User: What surface does this nanobody cover on its target, a conserved phage C-terminal domain-containing protein from Periweissella fabaria?

Target sequence: MNSEQSTDRNQEACTQIITHLNAKTGRRYNPKAISTRKLLNARLQEGYQVEDFIKVIDTKVSHWLNDEKYNMYLRPGTLFGAKFDNYINENVSNSDKRNGSCSDEEVWYE

Starting nanobody: EVQLVESGGGTVQPGGSLRLSCEVSGTFSFIYRMGWDRQAPGKQRELVATITFTGEINYADSVKGRFAISRDKDKNTVYLEMNNLKPEDTAVYYCDVEVQARRVPGLVRSWGQGTQVTVSS

Structure prediction before any mutation:
């Protein structure tokens, strides 16, 4: 919930992440939405940094934004939910064509 | 609202250097992107350099290797170091920022009033 009223680092992180998603997709997701904040806070508590979320957004936007079937999945629930670890590992293999892990969706587009 | 305070323009000889600065203040959640545009007489405004909140930098081809953009996050200030200046760099240079608005989702783009840079032989 948006009940926090101080310089909460997670609140700032959530705002930065969703701002970037909106900028890259043209959408207007609310960084203060309860479901969105729960997803982002969970990933932040797992040790991921804002830069990791930005990387996932950039990667999946490059894969899905212009795809008529998949652009609907550029949303917080998909990007920052259970498959977040899969998505972050897709970009790690830029010079490494690793395809045995959880990042087998867009291997050809590295 | 957003206020932009530009400084550092002036007149220099070809080959000279100038450093522009732009301090951003006002009401916003954070600064998403900072940069500089320029407009020479009779020409369209063109993007010169940008730096995003993640540190990603982009330059126009015409200034690569001569201009360097940087920022001071603590002061909300962006700088443009312009080296090896040429007569074709003569233009009004505008601070160009995008901020995330505080109340609603959305980037708001603002330009400064501009500062004149003149490179005269």
């Amino acid at each position: 919930m948006n009940s926090e009223q101080s310089t909460d680092r997670n609140q700032e992180a959530c705002t930065q992440i969703i701002t970037h998603l909106n900028a890259k997709t043209g959408r207007r997701y609310n960084p203060k939405a309860i479901s969105t904040r729960k997803l982002l806070n969970a990933r932040l508590q797992e040790g991921y940094q804002v830069e990791d979320f930005i990387k996932v957004i950039d990667t999946k936007v490059s894969h899905w934004l212009n795809d008529e079937k998949y652009n609907m999945y550029l949303r917080p629930g998909t990007l920052f939910g259970a498959k977040f670890d899969n998505y972050i590992n897709e970009n790690v293999s830029n010079s490494d064509k690793r395809n045995g892990s959880c990042s087998d969706e867009e291997v050809w587009y590295e | 609202e957003v206020q932009l305070v530009e400084s550092g323009g002036g007149t220099v000889q070809p080959g000279g250097s100038l450093r522009l600065s732009c301090e951003v203040s006002g009401t916003f959640s954070f600064i998403y992107r900072m940069g500089w545009d320029r407009q020479a007489p009779g020409k369209q405004r063109e993007l010169v350099a940008t730096i995003t909140f993640t540190g990603e930098i982009n330059y126009a081809d015409s200034v690569k290797g001569r201009f360097a953009i940087s920022r001071d996050k603590d002061k909300n200030t962006v700088y443009l170091e312009m080296n090896n200046l040429k007569p074709e760099d003569t233009a009004v240079y505008y601070c160009d920022v995008e901020v995330q608005a505080r109340r609603v989702p959305g980037l708001v783009r603002s330009w400064g009033q501009g500062t004149q840079v003149t490179v005269s032989s």

Reply: It covers a mostly helical patch around the target's T15, Q16, T19, H20, A23 and I54. Numbering runs sequentially along each chain, with no antibody scheme. All structures and binding changes here are computed, and none is confirmed by measurement. Each variant builds on the best design so far, the reference.

User: In CDR1, F30 rests on the target's T15, Q16 and T19, while Y32 touches T19 and A23 and hydrogen-bonds to H20. Is binding enhanced by the F30Q, Y32V variant?

Reply: No, predicted binding is greatly diminished, and no reliable pose emerges. Removing both rings probably strips away helix packing, and valine cannot keep the hydrogen bond.

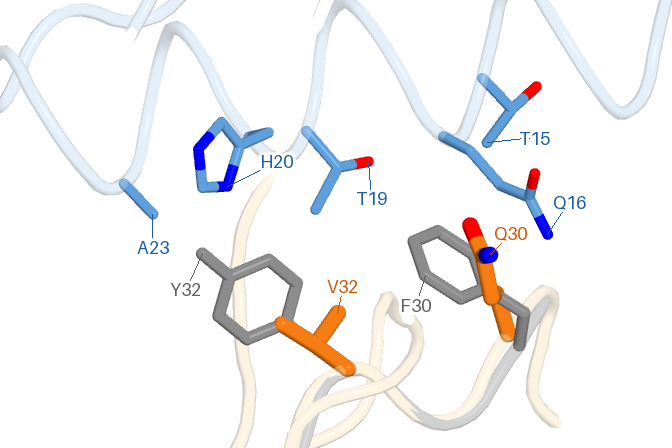
F30Q and Y32V by target T15, Q16, T19, H20 and A23, with old side chains gray, new ones orange and target residues blue. Here and below, any dashes link polar atoms that lie close in one sampled model; the text goes by what most predictions agree on, which may be fewer bonds.

User: S29 grazes the target's T15, and F30 and CDR3's L107 both meet T19. Do S29I, F30L and L107I confer improved recognition?

Reply: No, predicted recognition worsens sharply, with no dependable placement. All the new residues are hydrophobic, so shape may matter more than greasiness here.

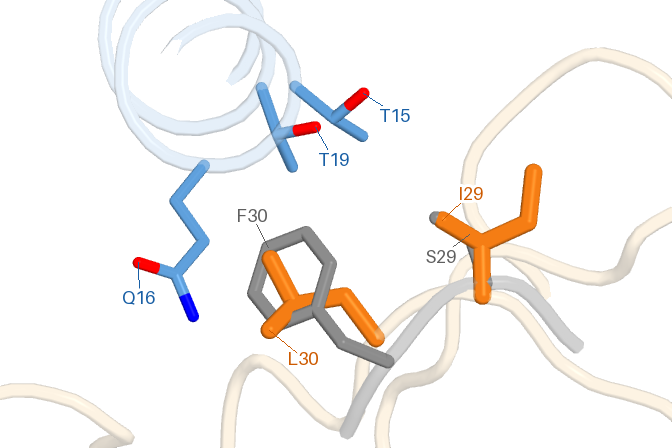
S29I and F30L by target T15, Q16 and T19.

User: Is the interaction likely to be reinforced by F30L and Y32W, replacing the rings over the target's T19 and H20?

Reply: No, it is likely badly undermined, and the modelled pose is uncertain. Leucine lacks a flat face, and tryptophan is bulkier than tyrosine and has no hydroxyl. Either could spoil the fit.

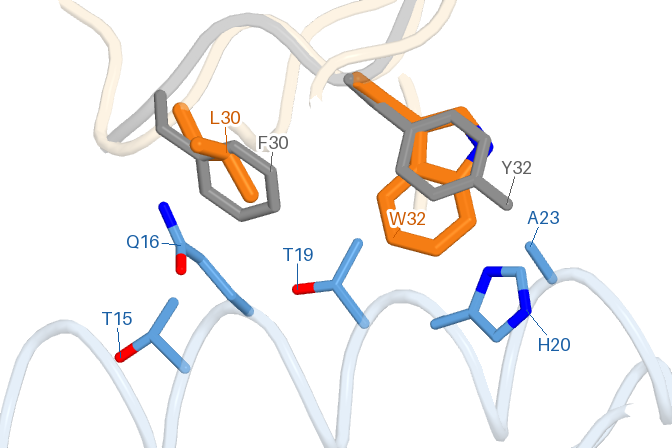
F30L and Y32W by target T15, Q16, T19, H20 and A23.

User: The binder's T54 touches the target's I54, N58 has no stable partner, and P105 brushes the target's Y29, N30 and P31. Tell me whether the T54I, N58K, P105F variant gains or loses affinity.

Reply: It gains predicted affinity and becomes the reference. In a shifted pose, the new isoleucine meets the target's E51 and I54, F105 lies against R28, and K58 remains unengaged. Added nonpolar packing plausibly helps, though no substitution can be credited alone.

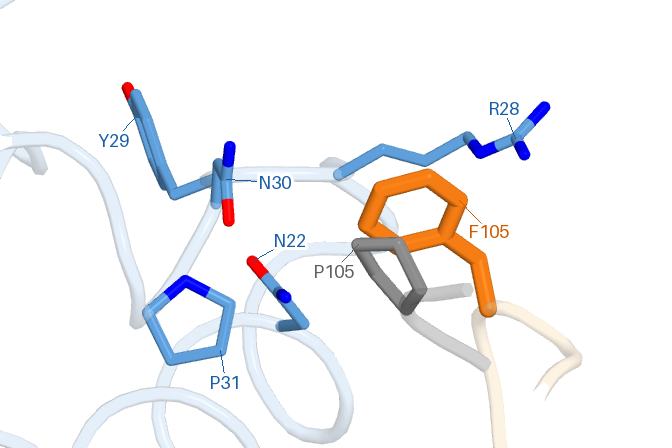
P105F by target N22, R28, Y29, N30 and P31.

User: Neither E98 nor G106 in CDR3 holds a steady contact. Is binding enhanced by E98D with G106L?

Reply: No, predicted binding is much diminished, with no trustworthy pose. The contacts don't explain why.

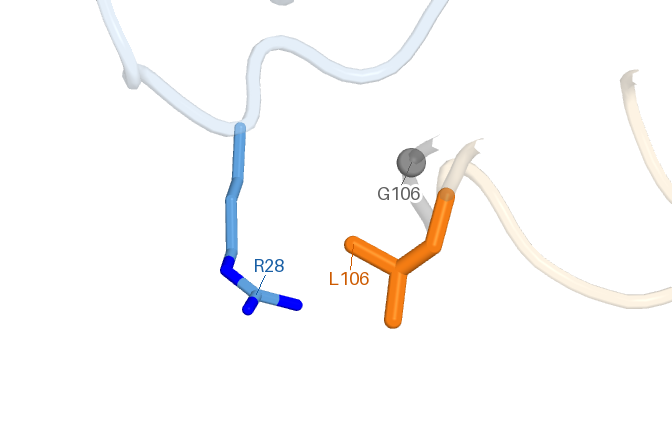
G106L by target R28.

User: The binder's R102 also lacks a regular partner. Does R102I with G106L confer improved recognition?

Reply: No, predicted recognition worsens. I102 stays unengaged, and L106 settles on the target's R28 as F105 loses it, perhaps just trading one contact for another.

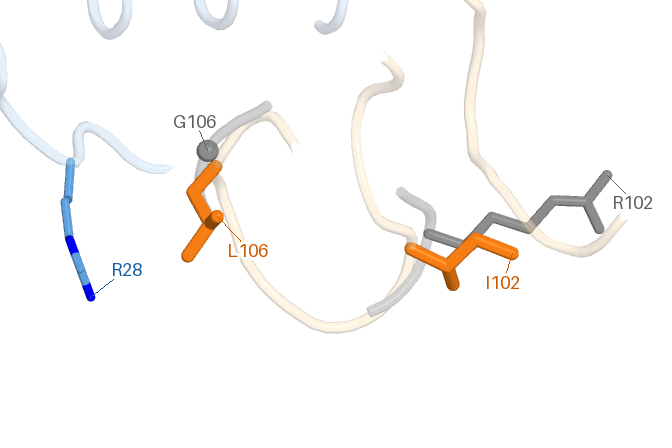
R102I and G106L by target R28.

User: Is the interaction likely to be reinforced by E98D, V104R and G106L, all at positions without stable contacts?

Reply: No, it is likely undermined. The pose moves, L106 again replaces F105 on the target's R28, and D98 and R104 find no partners that might compensate.

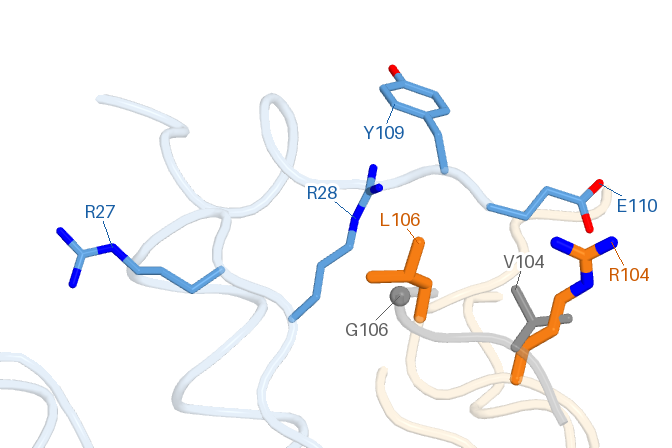
V104R and G106L by target R27, R28, Y109 and E110.

User: The binder's A101 is likewise unengaged. Tell me whether A101L with G106L gains or loses affinity.

Reply: It loses predicted affinity. The binder shifts and neither leucine finds a lasting contact, so F105's departure from the target's R28 seems to go uncompensated.

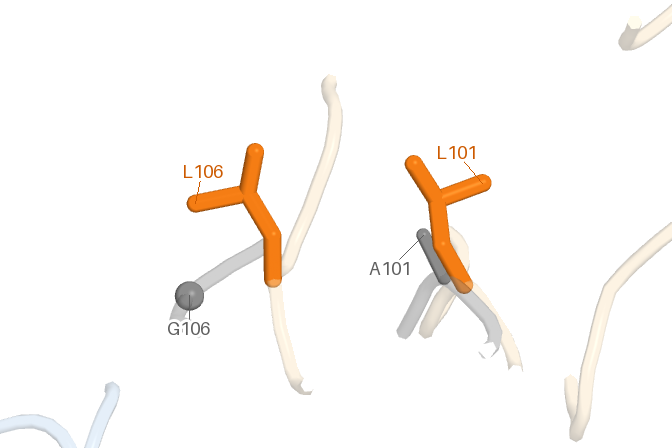
A101L and G106L in the binder.

User: Y32 touches the target's T19 and bonds to H20, while CDR2's F53 lies on the target's Q16 and I54. Is binding enhanced by Y32K with F53I?

Reply: No, predicted binding is severely diminished, without a credible pose. A flexible lysine and a branched isoleucine probably cannot replace broad rings against the helices.

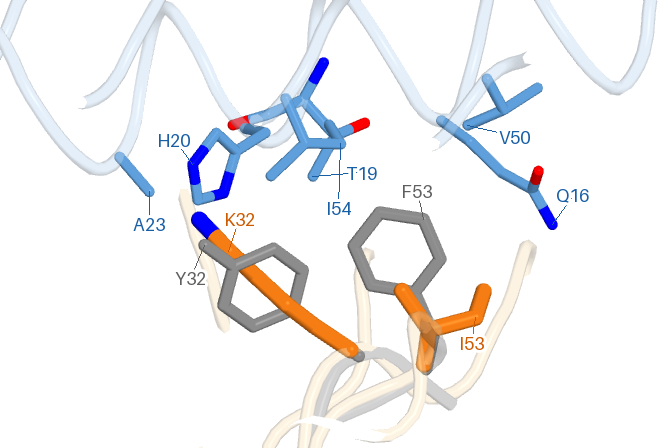
Y32K and F53I by target Q16, T19, H20, A23, V50 and I54.

User: The binder's E56 sits near the like-charged target D58, F105 touches R28, and L107 touches T19. Do E56L, F105R and L107V confer improved recognition?

Reply: No, predicted recognition worsens greatly, and placement is unreliable. Any relief of acid repulsion may be outweighed by putting arginine beside the target's R28 and shortening the binder's residue 107.

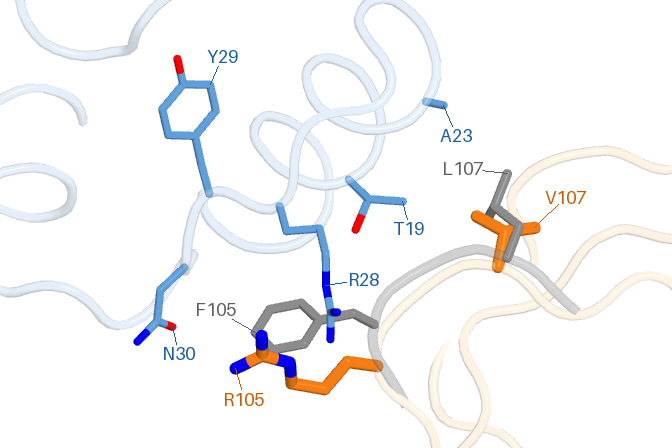
F105R and L107V by target T19, A23, R28, Y29 and N30.

User: Q100 packs against and hydrogen-bonds to the target's T19, while G106 has no steady contact. Is the interaction likely to be reinforced by Q100L with G106L?

Reply: Yes, it is likely reinforced, making this the reference. The pose shifts: L100 only skims the target's T15 and T19, L106 takes R28, and F105 moves from R28 to K32. The hydrogen bond appears dispensable, and having both L106 and F105 engaged may help.

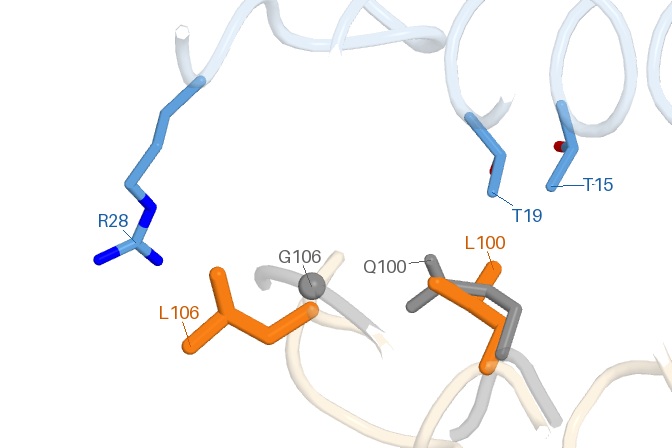
Q100L and G106L by target T15, T19 and R28.

User: E98 and A101 still have no firm partners. Tell me whether E98D with A101L gains or loses affinity.

Reply: It loses predicted affinity. The pose changes, but neither new residue engages the target, leaving the cause unclear.

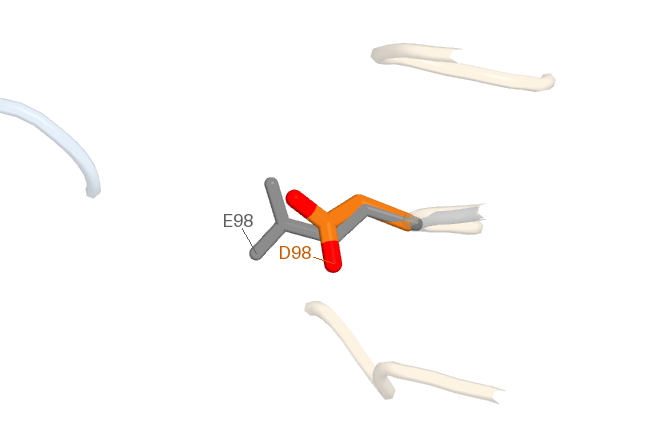
E98D in the binder.

User: Y32 meets the target's T19 and A23 and bonds to H20, while F105 now rests on the target's P31 and K32. Is binding enhanced by Y32N with F105L?

Reply: No, predicted binding is greatly diminished, and no convincing pose appears. Asparagine may be too short to reach H20, and leucine offers less surface to P31.

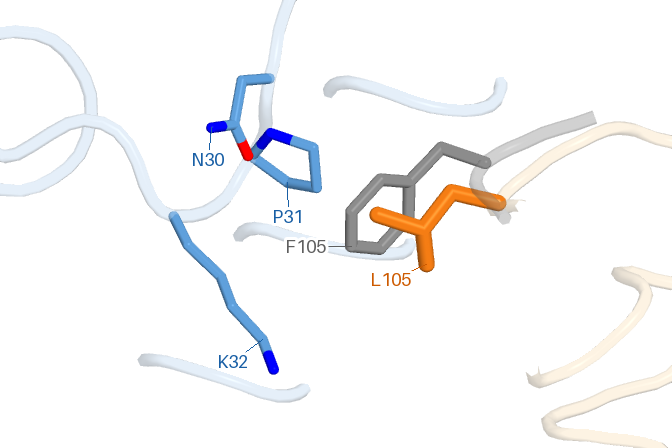
F105L by target N30, P31 and K32.

User: In CDR2, F53 covers the target's Q16 and I54, and the binder's own I54 meets the target's E51 and I54. Does F53V with I54A confer improved recognition?

Reply: No, predicted recognition is far worse, with no settled pose. Shrinking both side chains probably uncovers the hydrophobic spot around the target's I54.

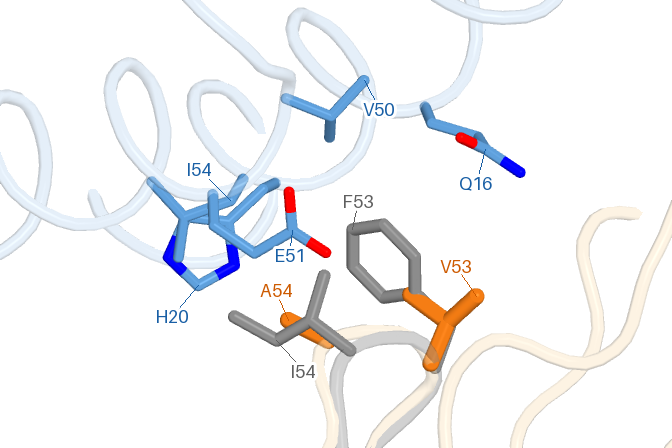
F53V and I54A by target Q16, H20, V50, E51 and I54.

User: Is the interaction likely to be reinforced by E98D and V104R, where neither current residue holds a contact?

Reply: Yes, it is likely reinforced, and this becomes the reference. In a shifted pose, the binder's D98 and R33 hydrogen-bond to the target's Y109, and R104 lies against the acidic E110. L100 packs against T19, while F105 leaves the target's K32 and makes a backbone hydrogen bond to N22. Engaging the target's C-terminal tail plausibly explains the gain.

This design differs from the earlier E98D, V104R, G106L variant only by Q100L. Leucine at 100 therefore matters in this setting, perhaps by letting CDR3 sit where it can reach the tail.

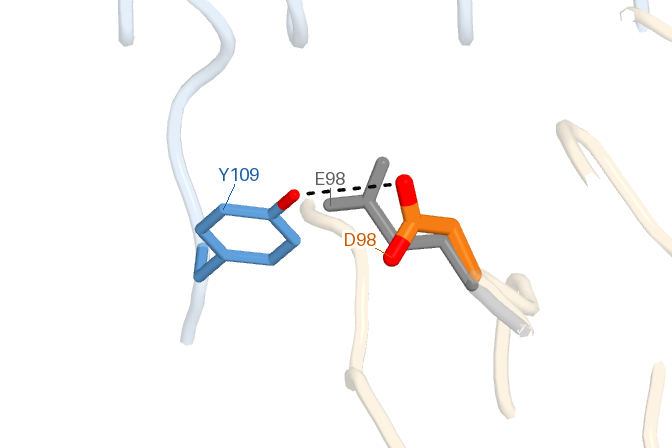
E98D by target Y109.

User: D98 bonds to the target's Y109, L100 touches T19, and R104 touches E110. Tell me whether the D98G, L100M, R104S variant gains or loses affinity.

Reply: It loses much of its predicted affinity, and its pose is uncertain. Glycine and serine probably give up the tail contacts, though methionine's effect cannot be separated.

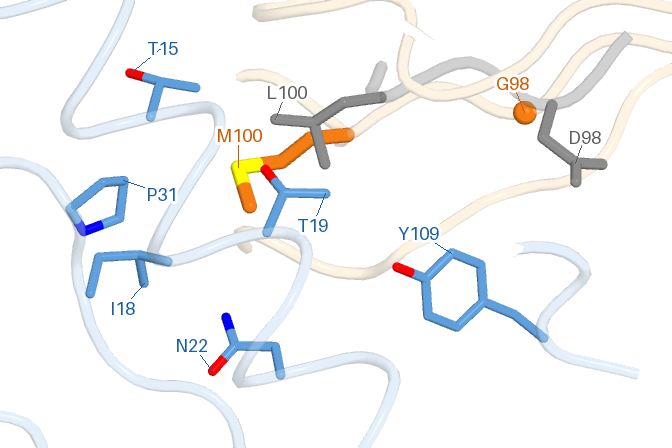
D98G and L100M by target T15, I18, T19, N22, P31 and Y109.

User: Which design is best overall, and what does this target want from a binder?

Reply: The best carries T54I, N58K, E98D, Q100L, V104R, P105F and G106L. It is predicted to bind far better than the start, with a confidently modelled interface.

Final nanobody: EVQLVESGGGTVQPGGSLRLSCEVSGTFSFIYRMGWDRQAPGKQRELVATITFIGEIKYADSVKGRFAISRDKDKNTVYLEMNNLKPEDTAVYYCDVDVLARRRFLLVRSWGQGTQVTVSS

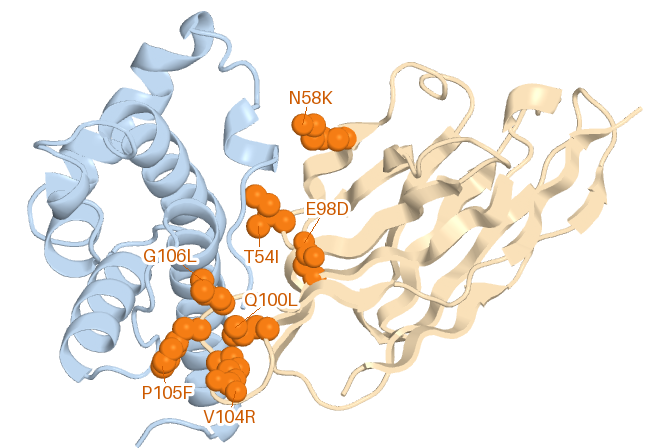
The final complex, with the target pale blue, the binder pale orange and side chains that differ from the start as orange spheres.

On the helices, the predictions favor aromatic binder residues: F30 over the target's T15, Q16 and T19, Y32 bonding to H20, and F53 over Q16 and I54. Aliphatic side chains suit binder positions 54, against the target's E51 and I54, and 100, against T19.

On the loops, they favor large hydrophobic residues. The binder's F105 covers the target's R28, N30 and P31, L106 fits between R28 and the tail, and L107 bridges A23 and the tail while pairing its backbone with E110. The tail also suits charged partners: the binder's R33, D98 and R109 hydrogen-bond to the target's Y109, R104 meets E110, and K58 forms a salt bridge with E105.

The predictions argue against replacing the rings at binder positions 30, 32, 53 and 105, shrinking the CDR2 hydrophobes, or adding bulk that finds no partner, as at 101. Those substitutions always come in combinations, so individual blame remains uncertain.